# Redesigning a nanobody against a putative Thermococcus ATPase

The target was a putative ATPase from an unclassified Thermococcus.

Target sequence: MDRAVSILDGILGWLVLFGVKYLETKDFEKAMEATLNVAKGLLFGDLGELERRSRRYTEILRAIALGYSRWGLIRDYLAVKGMKTPEPRLYELLKNLKKRGWVEEENREYRLADPVVKLILRGS

Starting nanobody, numbered sequentially: QVQLQESGGGLVQPGGSLRLSCAASGRIFDFDLPSWFRQAPGKEREFVAVAFWLIGSAFYADSVQGRFTVSRDDAKNTVYLQMNSLKPEDTAVYYCAIYRVEGFRLSNSYWGQGTQVTVSS

Predicted starting complex, target first:
């Protein structure tokens, strides 16, 4: 609940934060680097909390970030990572990720709700 | 790598409009930051606009806010800058740029050669 709002505030705050940093520095690169650094700190905190609940949460998000967007592909990705997950548990994990605003589902495909999360997980 | 080519510059009267195009060769990623800059004679290059494609939004320098609009055509792999209500102060060479973001850092930037926009009577 608060995590979903915090992540969305990060996305919603990108333009405002960049705008403030740009007005302060009048330097595009410095302002954007500062903006990215703040977003990184916020997101790592939220991802850390998720991982403490289950490492499977983080790996599901990574699977989706890498393009494994359908149920079977996510399930198989987890199995390859040594995290074979019974179907009822995978259902609950994905349901929780949707409820908390980490993923969205459309036409039987999952996508990350926050583009910044995709950036982190594809780059790590 | 990404190669960029601007076009659409020219001579226009005050109050007129121009649309600049920035054609890209090569892959543009979801989190890349397409941007426009300009440089007037004797001045340093200044920021004009940046697009945040993932959220469908853009940020503009105060001097162009409300007059300039960034857009794109994914099928043509092209970014546009629509410039309305042009003023003599808008006279500059306009550059298209793509900033690549990796690991929450700007990893590289790709720049076009620029296109001249001249606003005079």

All structures and binding outcomes here were predicted, not measured.

## Trial 1: F104I

F104I merited a look because it severely impaired predicted binding. In the binder's CDR3, F104 had lain against target L36, A39, K40, L43, V116 and I120. With isoleucine, no reliable complex emerged. The shorter, β-branched side chain probably could not span this patch, despite being hydrophobic. The starting design remained the current lead.

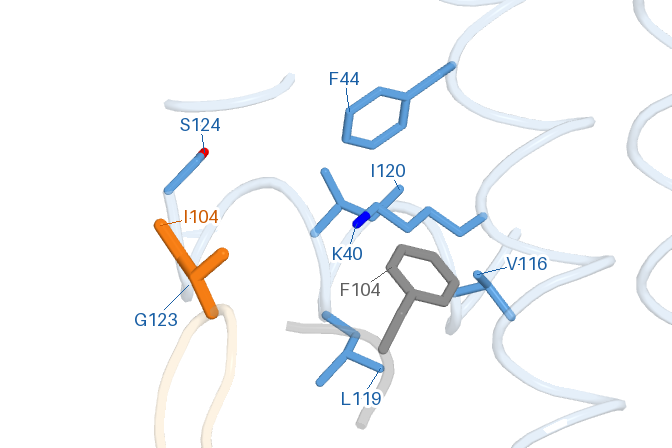
F104I overlaid on the earlier pose, with the old side chain gray, the new one orange and target residues, including K40, V116 and I120, blue. In every panel, a dashed line is a polar contact in that particular model; the text follows the consensus of the predictions, so the two can differ.

## Trial 2: S35E/L54Q/L106V

When the binder carried S35E/L54Q/L106V, its predicted affinity fell sharply. Binder S35 had grazed target F28, L54 had met target P115, and L106 had rested along target E29, M32, E33 and L36. The variant could not be placed reliably and was dropped. Added polarity or lost reach could each have contributed.

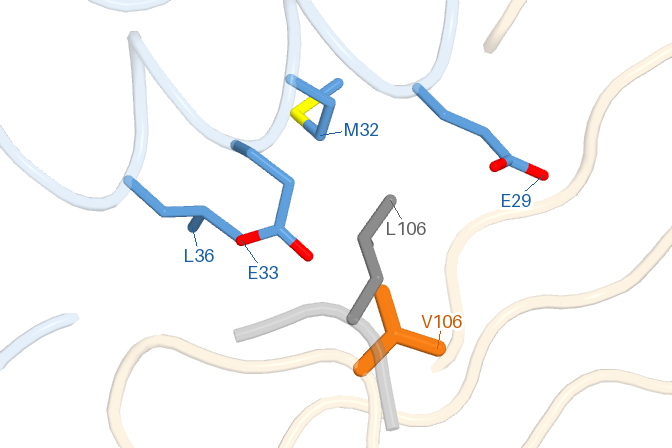
L106V overlaid on the earlier pose beside target E29, M32, E33 and L36.

## Trial 3: Y99M/F104L/R105N

Once Y99M/F104L/R105N was introduced, the nanobody became a far weaker predicted binder, with no dependable pose. Methionine could not reproduce Y99's hydrogen bond to target E29 or its aromatic contact with target F28. F104L removed another ring, whereas R105 had only brushed target E33 and L36. Lost packing seemed a likely cause, and the set was discarded.

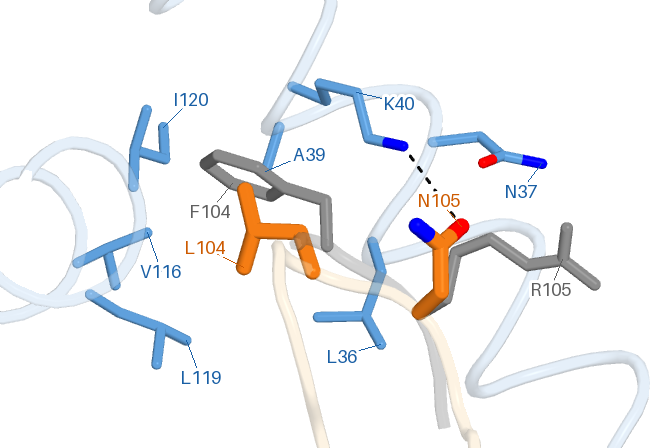
F104L/R105N near target L36, A39, K40 and I120.

## Trial 4: L54R/F59S/R105K

Versus the current lead, L54R/F59S/R105K was predicted to bind worse and was not kept. Binder F59 had covered target F18 and G19, a surface serine could hardly fill, while L54R put a charge where leucine had met target P115. The new pose was too uncertain to confirm either explanation.

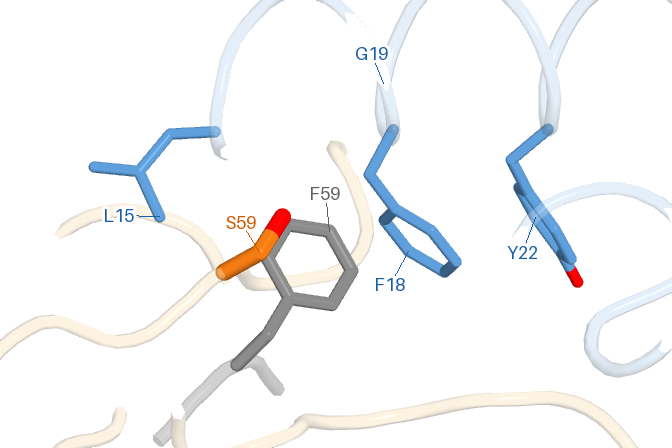
F59S beside target L15, F18, G19 and Y22.

## Trial 5: D30E

The D30E variant, built from the current lead, was predicted to bind neither more strongly nor more weakly. The longer CDR1 side chain turned a glancing contact with target K118 into a salt bridge. Binder F31 and F59 gained packing, but F104 and L106 lost some, perhaps cancelling any benefit. D30 stayed.

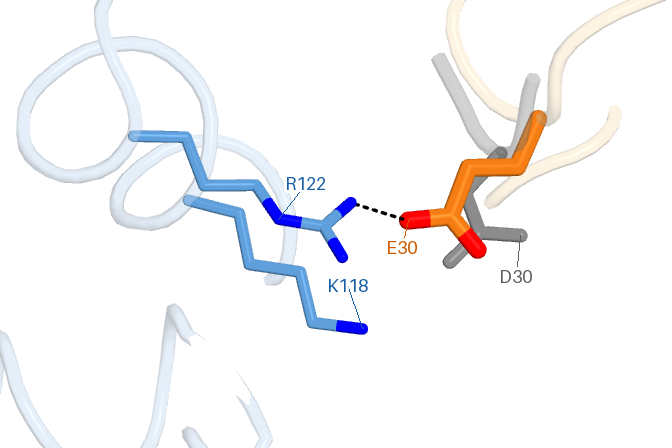
D30E with target K118 and R122.

## Trial 6: F59H/V101F/E102Y

F59H/V101F/E102Y deserved attention because it greatly weakened modelled binding. It made the binder's ring over target F18 and G19 more polar and added bulk where V101 had touched target L36. Binder E102 had lacked a steady partner. No convincing complex formed, possibly through crowding or poorer hydrophobic contact, and the current lead stood.

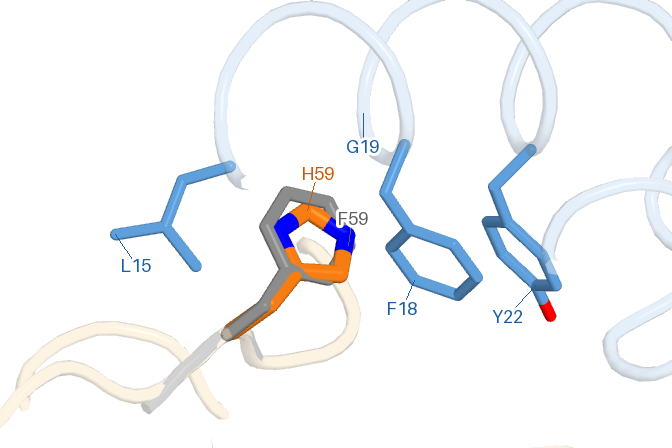
F59H overlaid on the earlier pose near target L15, F18, G19 and Y22.

## Trial 7: F52W/V101I/F104M

With F52W/V101I/F104M in the binder, predicted affinity rose. In CDR2, F52 had touched target L15 and M32, whereas tryptophan reached target W14, M32 and T35. Binder I101 kept target L36 and added L119. M104 held target L36, A39, K40 and I120, exchanging L43 and V116 for L119.

These nonpolar replacements plausibly fitted the target's hydrophobic helical face more closely, although none could be credited alone. The variant became the current lead.

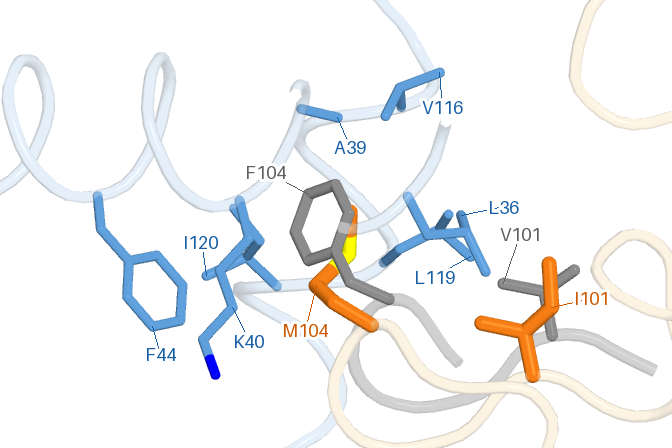
V101I/F104M among target L36, A39, K40, L119 and I120.

## Trial 8: L33H/Y99N/M104D

After L33H/Y99N/M104D went in, the nanobody became a much weaker binder in the prediction and was set aside. Binder L33 had contacted target M32, Y99 target F28 and E29, and M104 the patch around target L36 and I120. No trustworthy pose remained, probably because burying polar groups, especially aspartate, carries a desolvation cost.

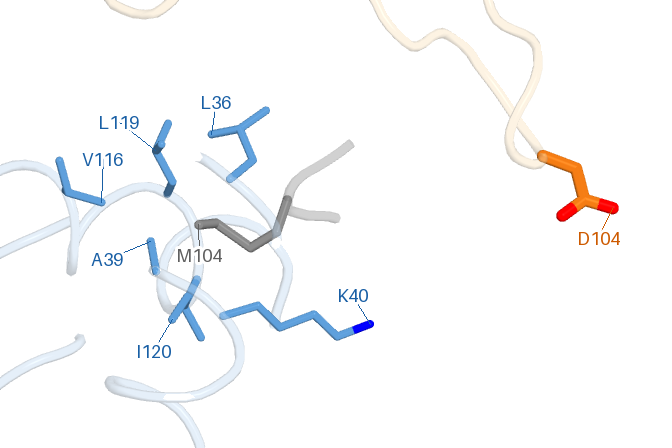
M104D overlaid on the earlier pose near target L36, K40, L119 and I120.

## Trial 9: I55V

Against the current lead, I55V was predicted to bind about equally well. The smaller CDR2 residue kept target I11 and traded L15 for W14, while binder S57 also lost target L15. The missing methyl group appeared dispensable, but the substitution was not adopted here.

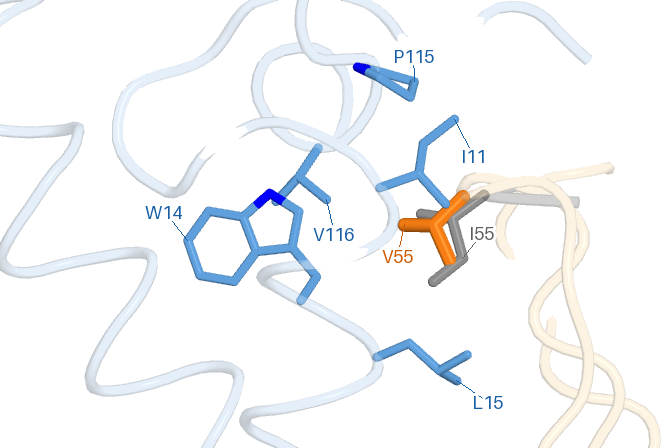
I55V beside target I11, W14 and L15.

## Trial 10: L54I/Y99H/I101V

Built from the current lead, L54I/Y99H/I101V was the weaker predicted binder. Histidine kept tyrosine's contact with target F28 but lost the packing and hydrogen bond to E29. Binder I54 retained target P115 and exchanged L119 for I11, while V101 kept isoleucine's partners. The lost hydrogen bond was a reasonable suspect, though binder W52 and F59 also changed contacts. Nothing was carried forward.

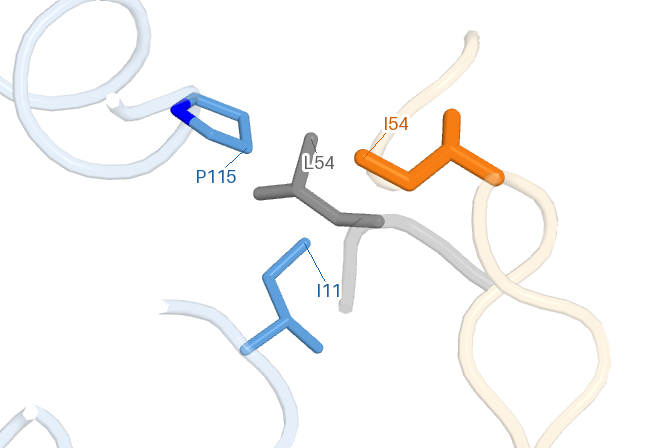
L54I near target I11 and P115, with the old binder overlaid on the new pose.

## Trial 11: M104W

M104W was worth examining because it impaired predicted binding. Tryptophan still met target L36, A39, K40 and I120 but lost L119, and binder F59 lost target L15. As with isoleucine earlier, hydrophobicity alone seemed insufficient, and the rigid indole may have fitted less well than flexible methionine. M104 stayed.

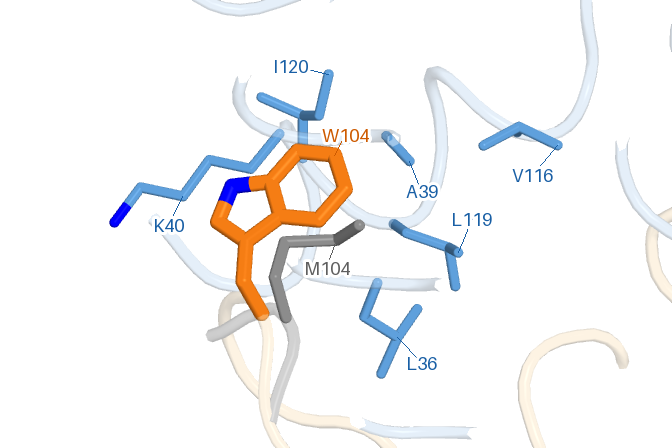
M104W among target L36, A39, K40, L119 and I120.

## Trial 12: L54S/Y99K/I101Y

When the binder bore L54S/Y99K/I101Y, its computed affinity dropped steeply, and its placement became uncertain. Serine replaced a leucine touching target P115 and L119, lysine replaced the ring against target F28, and tyrosine may have crowded target L36 and L119. Any attraction between lysine and target E29 evidently did not compensate. The current lead was unchanged.

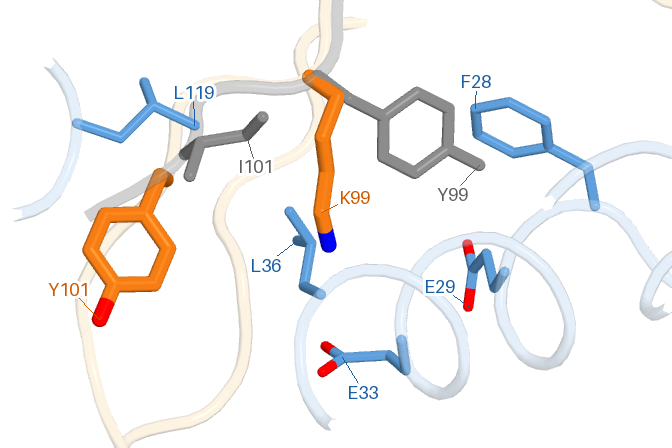
Y99K/I101Y overlaid on the earlier pose near target F28, E29, L36 and L119.

## Trial 13: D30S/V50Y/I101V

Once D30S/V50Y/I101V was made, the nanobody became a far weaker modelled binder, without a credible pose. In the current lead, D30 formed a salt bridge with target K118, and V50 sat against target F18 and F28. Serine removed the charge, tyrosine may have overfilled the space, and I101V trimmed a side chain touching target L36 and L119. All were dropped.

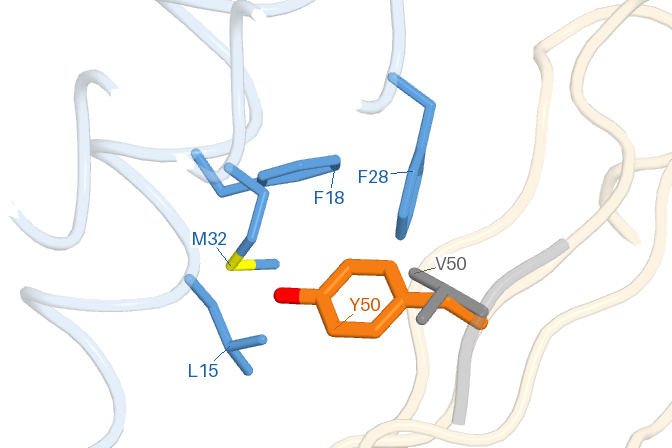
V50Y with target L15, F18, F28 and M32.

## Trial 14: I101M

Compared with the current lead, I101M was predicted to bind far worse. Isoleucine had nestled against target L36 and L119, whereas methionine gave no reliable complex. This isolated change suggested that the site preferred a compact, β-branched residue such as isoleucine or the original valine. I101 was retained.

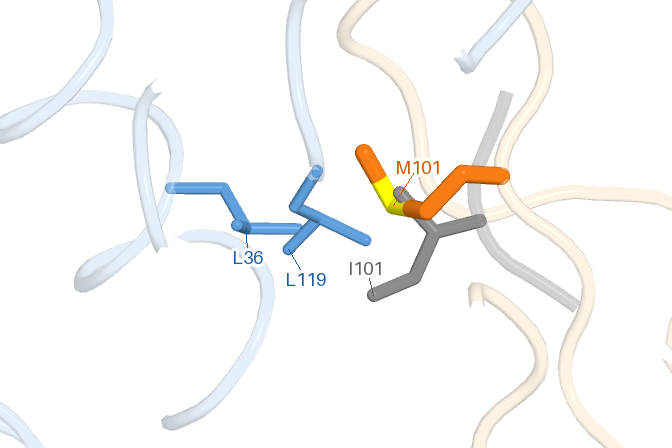
I101M beside target L36 and L119.

## Trial 15: S57G

The S57G variant, made from the current lead, was the stronger predicted binder and replaced it. Serine in CDR2 had leaned on target L15, which glycine only skimmed, and binder F59 lost that contact too. The contacts did not explain the gain, though glycine's backbone freedom may have eased the loop.

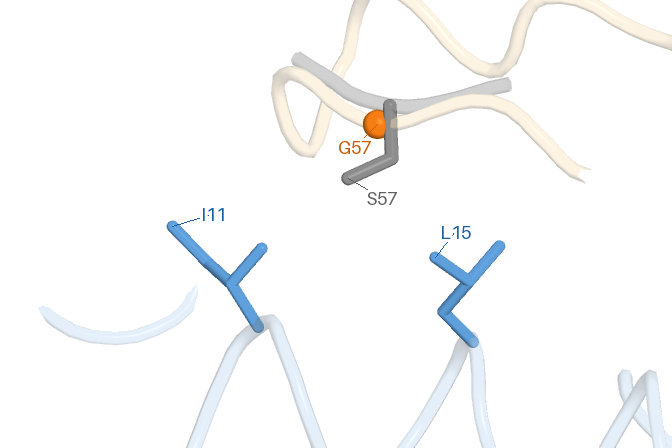
S57G near target I11 and L15.

## Trial 16: F29S/I55V/E102Q

F29S/I55V/E102Q merited a look because it improved predicted binding. Binder position 29 had no lasting target contact before or after, and Q102, unlike glutamate, just grazed target G123. I55 had touched target I11, W14, L15 and P115, of which valine kept only W14.

Elsewhere, binder F31 gained target L119, and W52 gained target L15 and L36, so the benefit may have been indirect. I55V alone had been neutral in an earlier background, and no single substitution could be credited. The set entered the current lead.

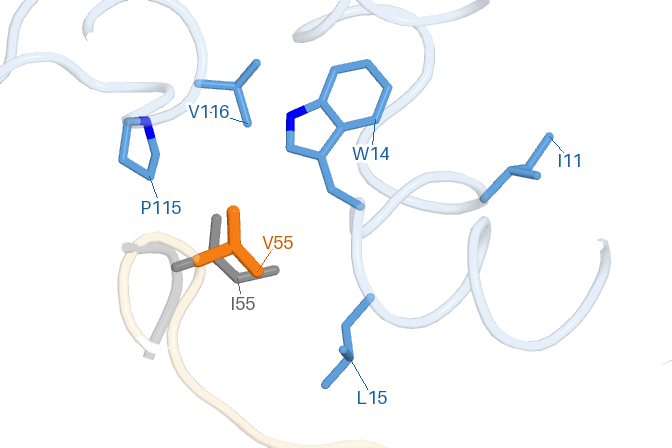
I55V with target I11, W14, L15 and P115.

## Trial 17: L33K/G57E/F59R

With L33K/G57E/F59R in the binder, expected affinity fell heavily, and no dependable pose was found. Binder L33 had touched target M32, G57 had skimmed target L15, and F59 had covered target L15, F18, G19 and Y22. Each substitution brought charge toward a largely nonpolar surface, probably at a high desolvation cost. The variant was rejected.

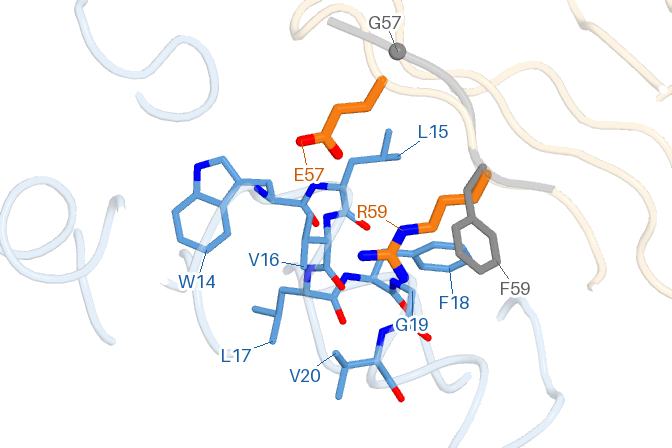
G57E/F59R overlaid on the earlier pose near target W14, L15, F18 and G19.

## The final design and what the target wants

The best design came from trial 16 and carried F29S/F52W/I55V/S57G/V101I/E102Q/F104M. It was predicted to bind far better than the starting nanobody, through a confidently modelled interface.

Final sequence: QVQLQESGGGLVQPGGSLRLSCAASGRISDFDLPSWFRQAPGKEREFVAVAWWLVGGAFYADSVQGRFTVSRDDAKNTVYLQMNSLKPEDTAVYYCAIYRIQGMRLSNSYWGQGTQVTVSS

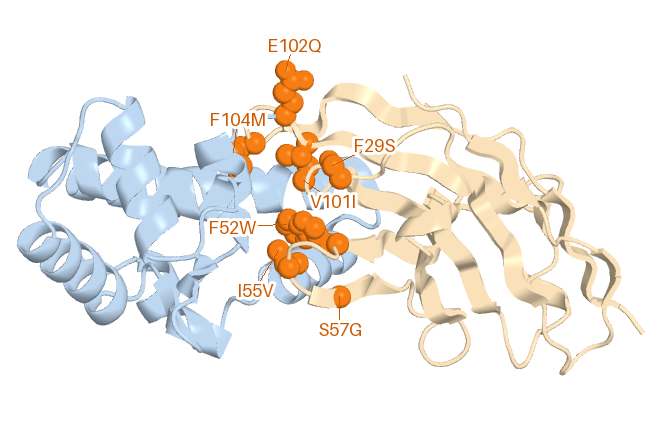
The final complex, with the target pale blue, the binder pale orange and side chains that differ from the start as orange spheres.

The predictions favored a closely fitted hydrophobic surface against the target's helices. In CDR2, that meant aromatic W52 against target W14, L15, M32, T35 and L36, aromatic F59 over target F18 and G19, and aliphatic residues at 50, 54 and 55, with glycine preferred to serine at 57. Binder L33 covered target M32, and framework F37 and F47 met target F28.

In CDR3, they favored tyrosine at 99 for target F28 and E29, a compact β-branched residue at 101, leucine at 106, and methionine at 104, where phenylalanine also served. Salt bridges from binder D30 to target K118 and binder R105 to target E33 accompanied this packing, as did backbone hydrogen bonds from binder G103 and L106 to target G123 and E33, respectively.

The clearest things to avoid were isoleucine or tryptophan at 104 and methionine at 101, each tested alone. Combined substitutions also argued, less specifically, against large rings at 50 or 101 and against polar or charged replacements at the binder's hydrophobic contacts.